Scientist: The target is a DUF6074 family protein from unclassified Mesorhizobium: MCIPLYRQRRIVSVVAEALSSKDGEHANRFLRQTARNLLRQLVASGVAVETAEEEVRMLLYVVLGEMQRNSVGGRK

The starting binder is a nanobody, numbered sequentially along its chain: QLQLVESGGGLVQAGGSLRLSCTASGSAQSMGWFRQGPGKEREFVAYINVKTGSTYYADSVKGRFTISRDNAKNTLYLQMNSLKSEDTAVYYCAAFVSIENYEMVWGKGTRVTVSS

Structure prediction before any mutation:
Amino acid sequence: MCIPLYRQRRIVSVVAEALSSKDGEHANRFLRQTARNLLRQLVASGVAVETAEEEVRMLLYVVLGEMQRNSVGGRK
Amino acid sequence: QLQLVESGGGLVQAGGSLRLSCTASGSAQSMGWFRQGPGKEREFVAYINVKTGSTYYADSVKGRFTISRDNAKNTLYLQMNSLKSEDTAVYYCAAFVSIENYEMVWGKGTRVTVSS
Repeated sequence: MCIPLYRQRRIVSVVAEALSSKDGEHANRFLRQTARNLLRQLVASGVAVETAEEEVRMLLYVVLGEMQRNSVGGRK
Repeated sequence: QLQLVESGGGLVQAGGSLRLSCTASGSAQSMGWFRQGPGKEREFVAYINVKTGSTYYADSVKGRFTISRDNAKNTLYLQMNSLKSEDTAVYYCAAFVSIENYEMVWGKGTRVTVSS
């Protein structure tokens, strides 16, 4: 892994776009499933668990933070 | 019930510096700054992991901005140096309240205008 997930604009955009079509329970379930899957993939590729957890947290922080401004591109 | 209050914004000439502050009413595990420029989407600026002290930056501000925190005062800082006109934006303090719920809490924002 050469670039942290949160700096990969393609990944941020894909997750944000998928999340923008969801609300409430569906959005929460999507976030949990995404976090679990990414964590599993990172650990399987040899990333230490604590490092992988921070990577996933940072990705979701960036995704959720950036969605708050674009009411045309997101539901909120 | 976490509340975030930003301050320190203003008008500054290109090449200048400003320090933003964000005072939190309670504890958060992750804190950081986002900004939204005129006609632009809100974008990530900087993040600090409160527990470890680890810091992370957007490429556009790396080397010019420094995020830090005073744990005793529950205050987050953003030192902005070598400001450019593209840094003009409303800057928002943001925090993850709980890592289990992915809930973001936001301040009202503080405006920074960089003139040339």

Colleague: All structures and binding outcomes here are computed predictions, not laboratory measurements.

Scientist: The first trial is E100L, at a binder glutamate with no steady target contact. How well does this variant bind?

Colleague: Probably less well than before, so the start remains the baseline. L100 makes a backbone hydrogen bond to target R36, but the pose shifts, and target Y61 trades its bond with binder G32 for bonds with S30. These contacts don't clearly explain the loss.

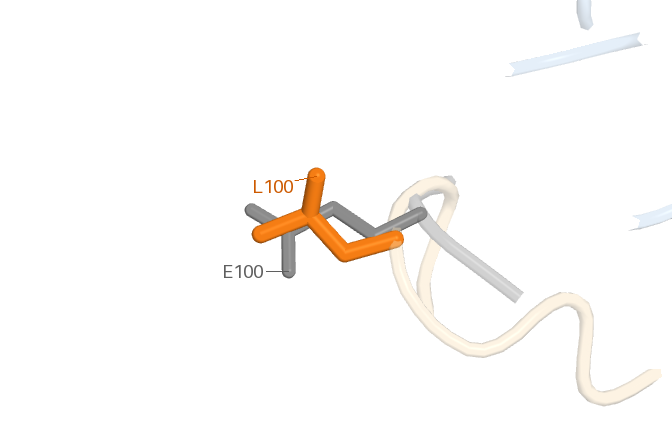
E100L with the old binder laid onto the new pose, old side chain gray and new orange; target residues, blue in other close-ups, are too distant to draw. Throughout, dashed lines are the polar contacts of just the one model drawn; only those that persist from model to model count as bonds in the text.

Scientist: Binder F96 rests against target R57, Y61 and L64, and binder M104 against Y61, L64 and G65. Does F96M/M104I gain or lose affinity?

Colleague: It is predicted to lose a great deal, and no reliable pose emerges. Packing around target Y61 may be disrupted, but neither replacement can be blamed alone.

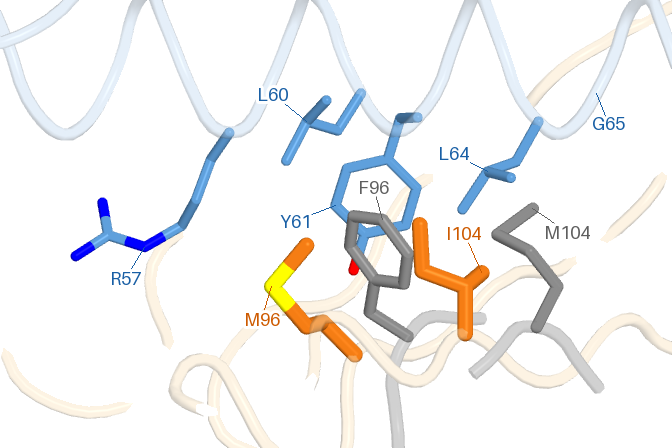
F96M/M104I beside target R57, L60, Y61, L64 and G65.

Scientist: F96Y/Y102L changes that same phenylalanine and binder Y102, which touches target L31, L60 and L64. Does it bind less or more avidly than the baseline?

Colleague: Less avidly, in the prediction. Y96 keeps target Y61 and L64 but loses R57, while L102 meets only N28 and L31. Thinner coverage of the helix bearing Y61 may be the cost.

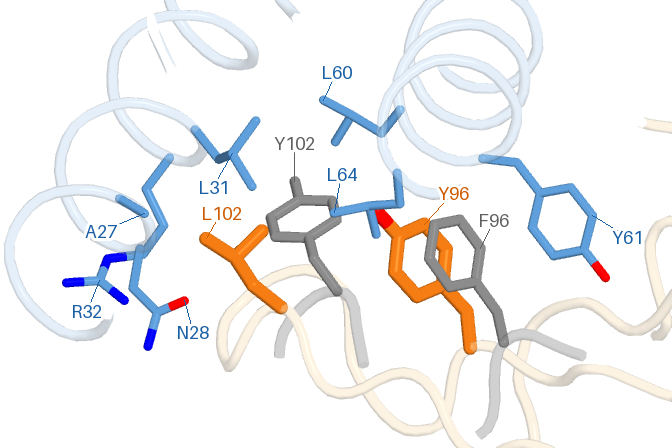
F96Y/Y102L with target residues including N28, L31, L60, Y61 and L64.

Scientist: Binder Y47 lies against target M58 and Y61, and binder M104 also covers Y61. Is Y47Q/M104A predicted to be the better binder?

Colleague: No, far worse, with no dependable placement. Both replacements remove hydrophobic surface from around target Y61, a plausible cause, though their effects can't be separated.

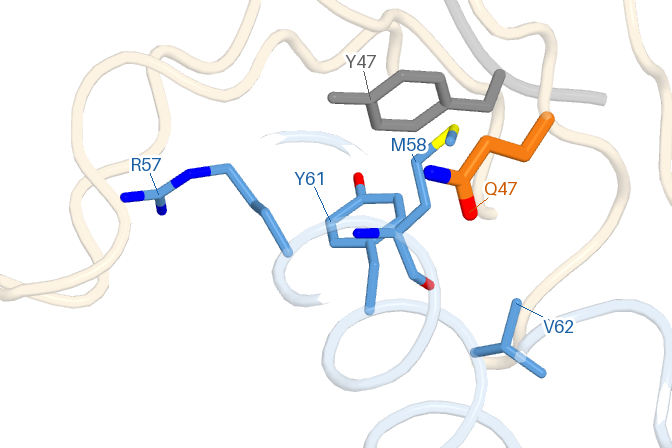
Y47Q beside target R57, M58, Y61 and V62.

Scientist: Binder N49 hydrogen-bonds to target E54. After N49H, how well does the nanobody bind?

Colleague: Probably far less well, and its pose is uncertain. The bulkier histidine ring may not fit where asparagine's small amide meets the carboxylate.

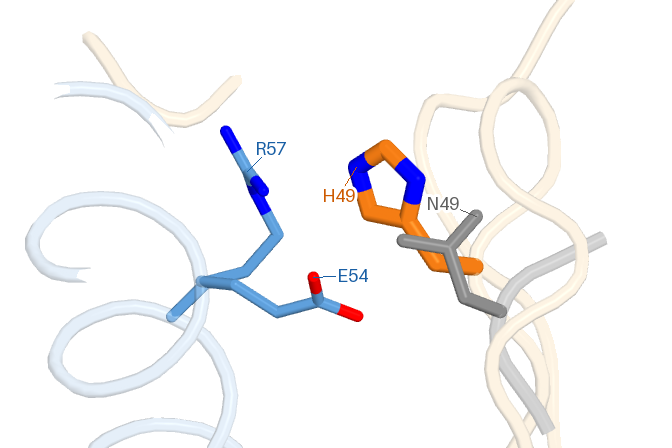
N49H beside target E54 and R57.

Scientist: Binder Y56 contacts target Y6, E54 and M58, with a hydrogen bond to E54. Tell me whether Y56S gains or loses affinity.

Colleague: It gains predicted affinity and becomes the baseline. S56 still touches Y6 and M58, while target E54 now bonds with binder Y47 and packs against N49. Removing the ring may let those neighbours settle around E54. Binder R42 also gains a bond to the backbone of target G65.

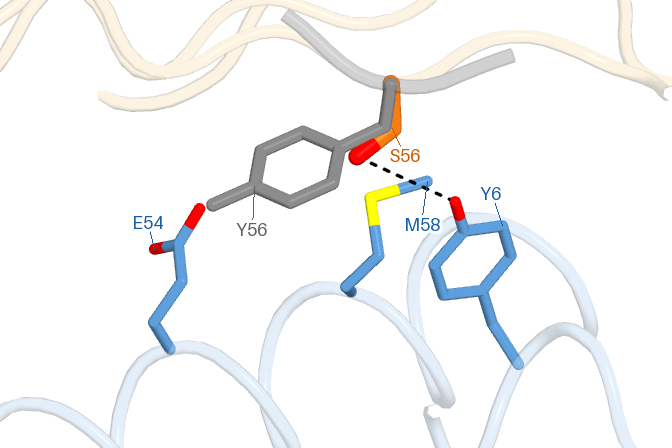
Y56S beside target Y6, E54 and M58.

Scientist: Binder F96 now sits against target R57, L60, Y61 and L64, while binder E100 just grazes R32. Does F96M/E100L bind less or more avidly?

Colleague: More avidly, by prediction, and both replacements are carried forward. Their own contacts are unchanged, but binder F34 reaches target V62, and binder R42 and N101 bond to the M67 backbone and N28, respectively. Flexible methionine may ease the fit. Each replacement appeared in a losing variant earlier, so context seems to matter.

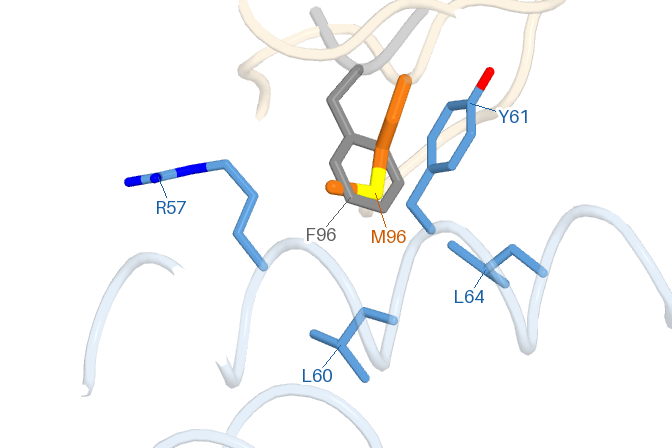
F96M beside target R57, L60, Y61 and L64.

Scientist: Binder S30 only brushes target R57 and Y61. Is S30R predicted to bind better?

Colleague: No, worse. R30 forms a salt bridge with target E54 but also presses against positively charged R57. Repulsion may offset the bridge, and elsewhere binder R42 loses its bonds to the target backbone.

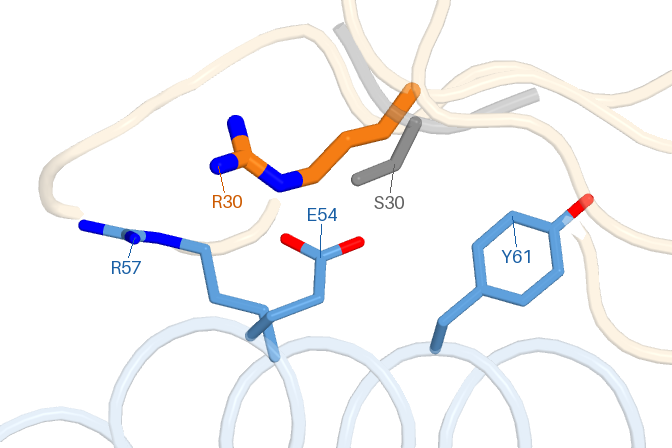
S30R beside target E54, R57 and Y61.

Scientist: Binder N49 bonds with and leans on target E54, and binder M104 covers Y61 and L64. How well does N49A/M104Q bind?

Colleague: Probably much less well, with no trustworthy pose. Alanine can't make the side-chain hydrogen bond, and glutamine brings a polar group to a hydrophobic patch. Either or both could be responsible.

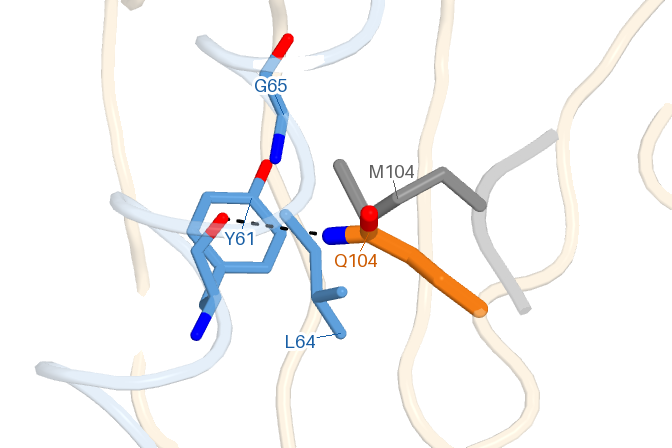
M104Q beside target Y61, L64 and G65.

Scientist: Binder S56 touches target Y6 and M58. Does S56M gain or lose affinity?

Colleague: It is predicted to gain, and becomes the baseline. M56 keeps both contacts and adds target V62, suggesting that a flexible hydrophobic chain suits this patch. The pose also shifts, with binder S30 taking over from G32 in hydrogen-bonding to target Y61.

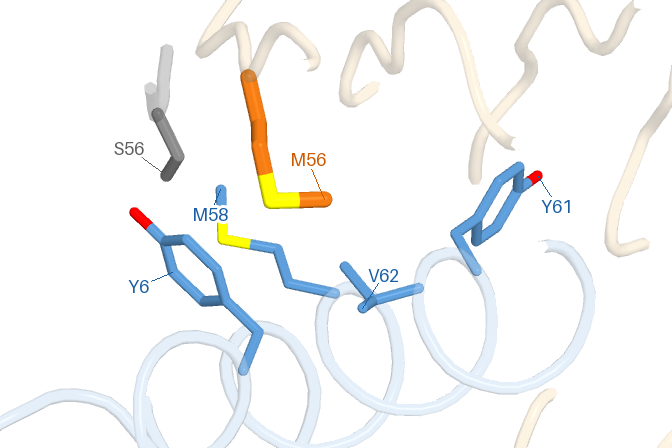
S56M beside target Y6, M58, Y61 and V62.

Scientist: Binder Y102 now rests on target N28, L31, R32 and L60. Does Y102L bind less or more avidly than the baseline?

Colleague: Less avidly, as modelled. L102 keeps all those partners except N28, and binder I99 loses target A35. Leucine may fit this surface less well, though the contact changes are small.

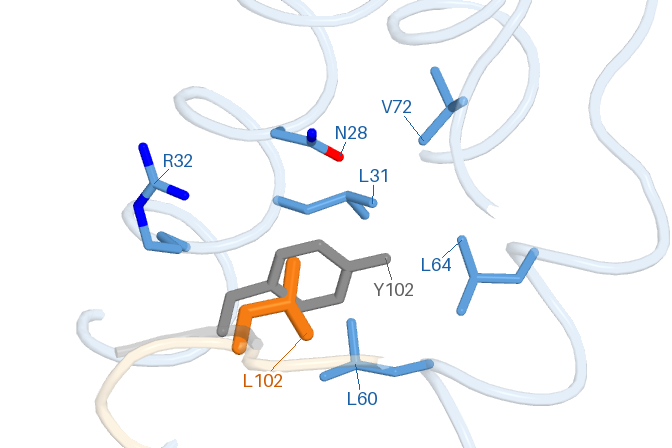
Y102L with target residues including N28, L31, R32 and L60.

Scientist: N101S/Y102L pairs that replacement with one at binder N101, which hydrogen-bonds to target R36. Is this predicted to be the better binder?

Colleague: No, predicted worse. S101 loses the bond and scarcely reaches target R32, while L102 lies on L31, R32 and A35, away from L60. Y102L is unfavorable alone, so serine's share is unclear.

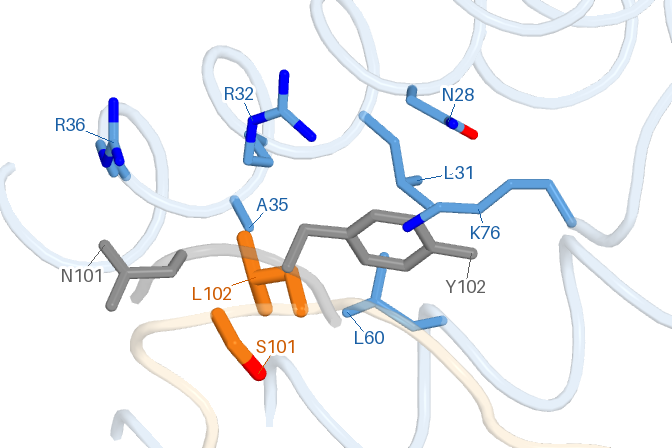
N101S/Y102L with target residues including L31, R32, A35 and R36.

Scientist: N49M replaces the binder asparagine that bonds to target E54. How well does that bind?

Colleague: Probably far less well, and no convincing pose is found. Methionine is longer and cannot donate that hydrogen bond. As with histidine, the site seems to prefer a compact amide.

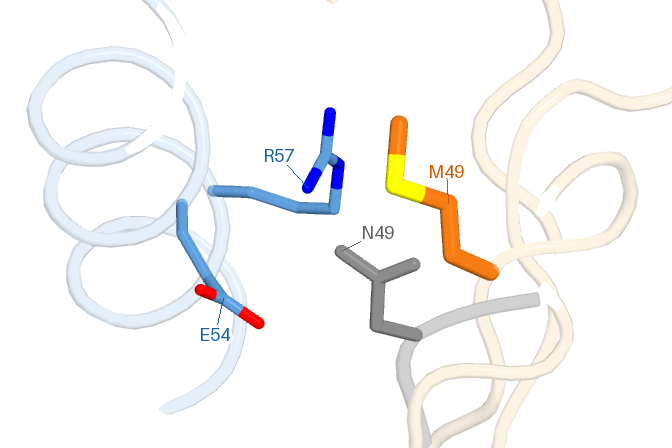
N49M beside target E54 and R57.

Scientist: N49P/M56V changes the same asparagine along with binder M56, which covers target Y6, M58 and V62. Does it gain or lose affinity?

Colleague: It loses heavily in the prediction. P49 touches target E54 without a hydrogen bond, and V56 falls short of V62. The pose shifts, parting binder S30 from target Y61. The missing E54 bond fits the other results at 49, but valine may contribute.

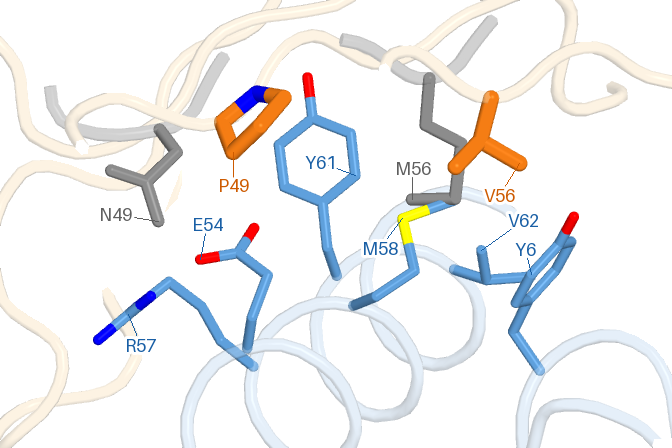
N49P/M56V with target residues including Y6, E54, M58 and V62.

Scientist: Binder Y47 now hydrogen-bonds to target E54 and R57 and packs against both, plus M58 and Y61. Does Y47H bind less or more avidly?

Colleague: Far less avidly, by prediction. H47 retains only M58 and Y61, and binder S30 loses its bonds to Y61 as the pose moves. Histidine probably lacks the reach of tyrosine's hydroxyl.

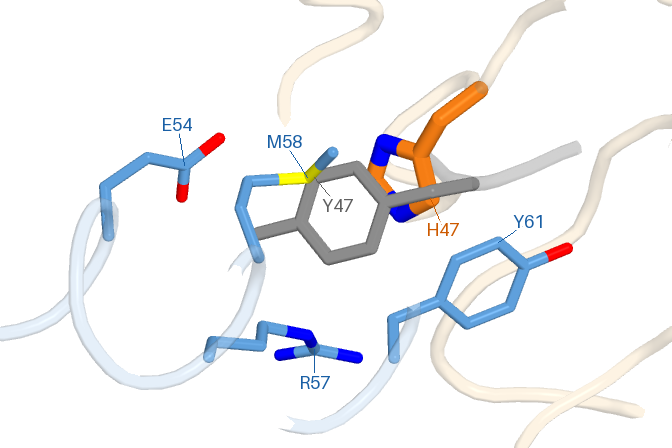
Y47H beside target E54, R57, M58 and Y61.

Scientist: Binder S54 makes only glancing contact with target E54 and M58. Is S54R predicted to bind better?

Colleague: No, predicted comparable, so the baseline stays. R54 lies against both residues but forms no salt bridge. Extra contact here apparently adds little.

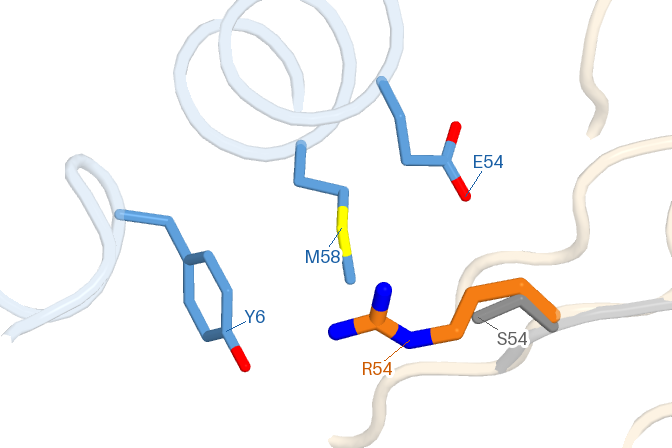
S54R beside target Y6, E54 and M58.

Scientist: Binder N101 bonds to target R36, and binder Y102 covers N28, L31, R32 and L60. After N101Q/Y102A, how well does the nanobody bind?

Colleague: Probably about as well as before, and the baseline is kept. Q101 only skims target R32 and R36, and A102 touches just L31. The contacts don't explain why this pair is tolerated when Y102L is not.

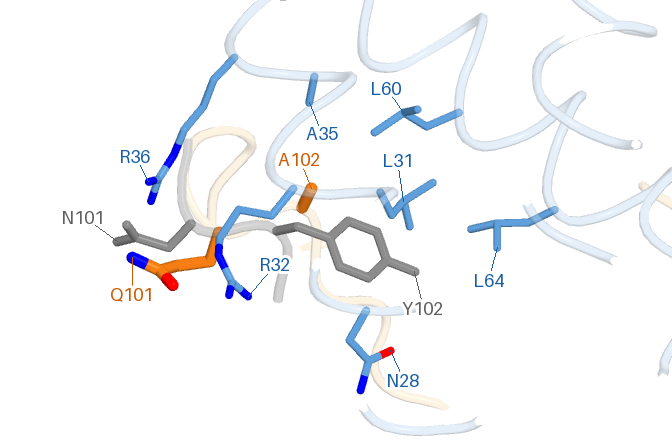
N101Q/Y102A with target residues including N28, L31, R32, R36 and L60.

Scientist: In the current baseline, binder S30 packs against target Y61 and bonds to it through both backbone and side chain. Does S30R gain or lose affinity here?

Colleague: It is expected to lose. R30 gives up Y61 and again bridges to target E54 while crowding R57. The pose shifts, and binder Y47 loses its hold on R57. Charge repulsion could contribute in both backgrounds.

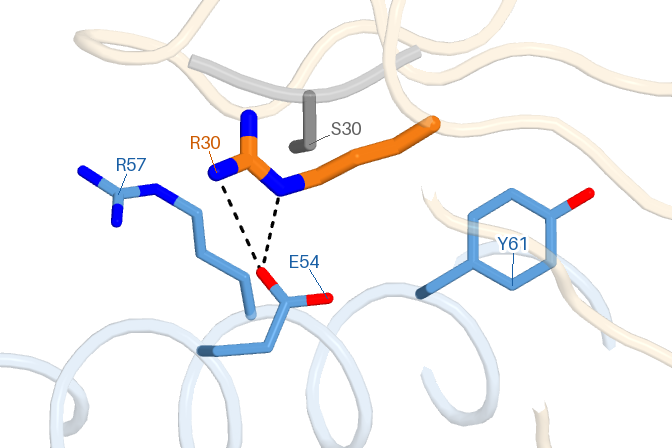
S30R beside target E54, R57 and Y61.

Scientist: Which design ranks best overall?

Colleague: Y56M/F96M/E100L, predicted to bind far better than the start, with a confidently modelled interface: QLQLVESGGGLVQAGGSLRLSCTASGSAQSMGWFRQGPGKEREFVAYINVKTGSTMYADSVKGRFTISRDNAKNTLYLQMNSLKSEDTAVYYCAAMVSILNYEMVWGKGTRVTVSS

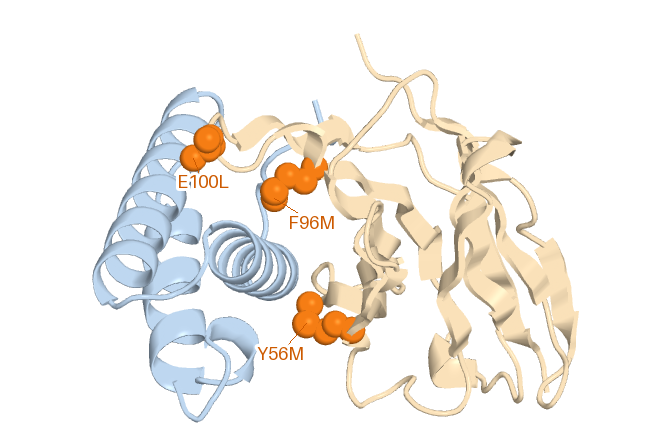
The final complex, target pale blue and binder pale orange, with side chains that differ from the start as orange spheres.

Scientist: What does this target want from a binder?

Colleague: The predictions favor a close fit along the target helix from E54 to G65. At its charged end, they favor a compact amide at binder 49 to bond with target E54, and tyrosine at binder 47 to reach E54 and R57 while covering M58 and Y61. Every replacement tried alone at those positions is computed to be far worse.

Around target Y61, they favor a small hydrogen-bonding serine at binder 30 and flexible hydrophobic chains: binder M56 against Y6, M58 and V62, M96 against R57, L60 and Y61, and M104 against Y61 and L64. The case for M56 is direct. M96 succeeds only alongside L100, and M104 is never changed alone.

Binder residues 99 to 102 reach target residues from N28 to L39, where the preference is less clear: tyrosine at 102 beats leucine, yet alanine is tolerated alongside Q101. The predictions argue against leucine there, against arginine at binder 30 next to target R57, and above all against disturbing the bonds from binder Y47 and N49 to target E54.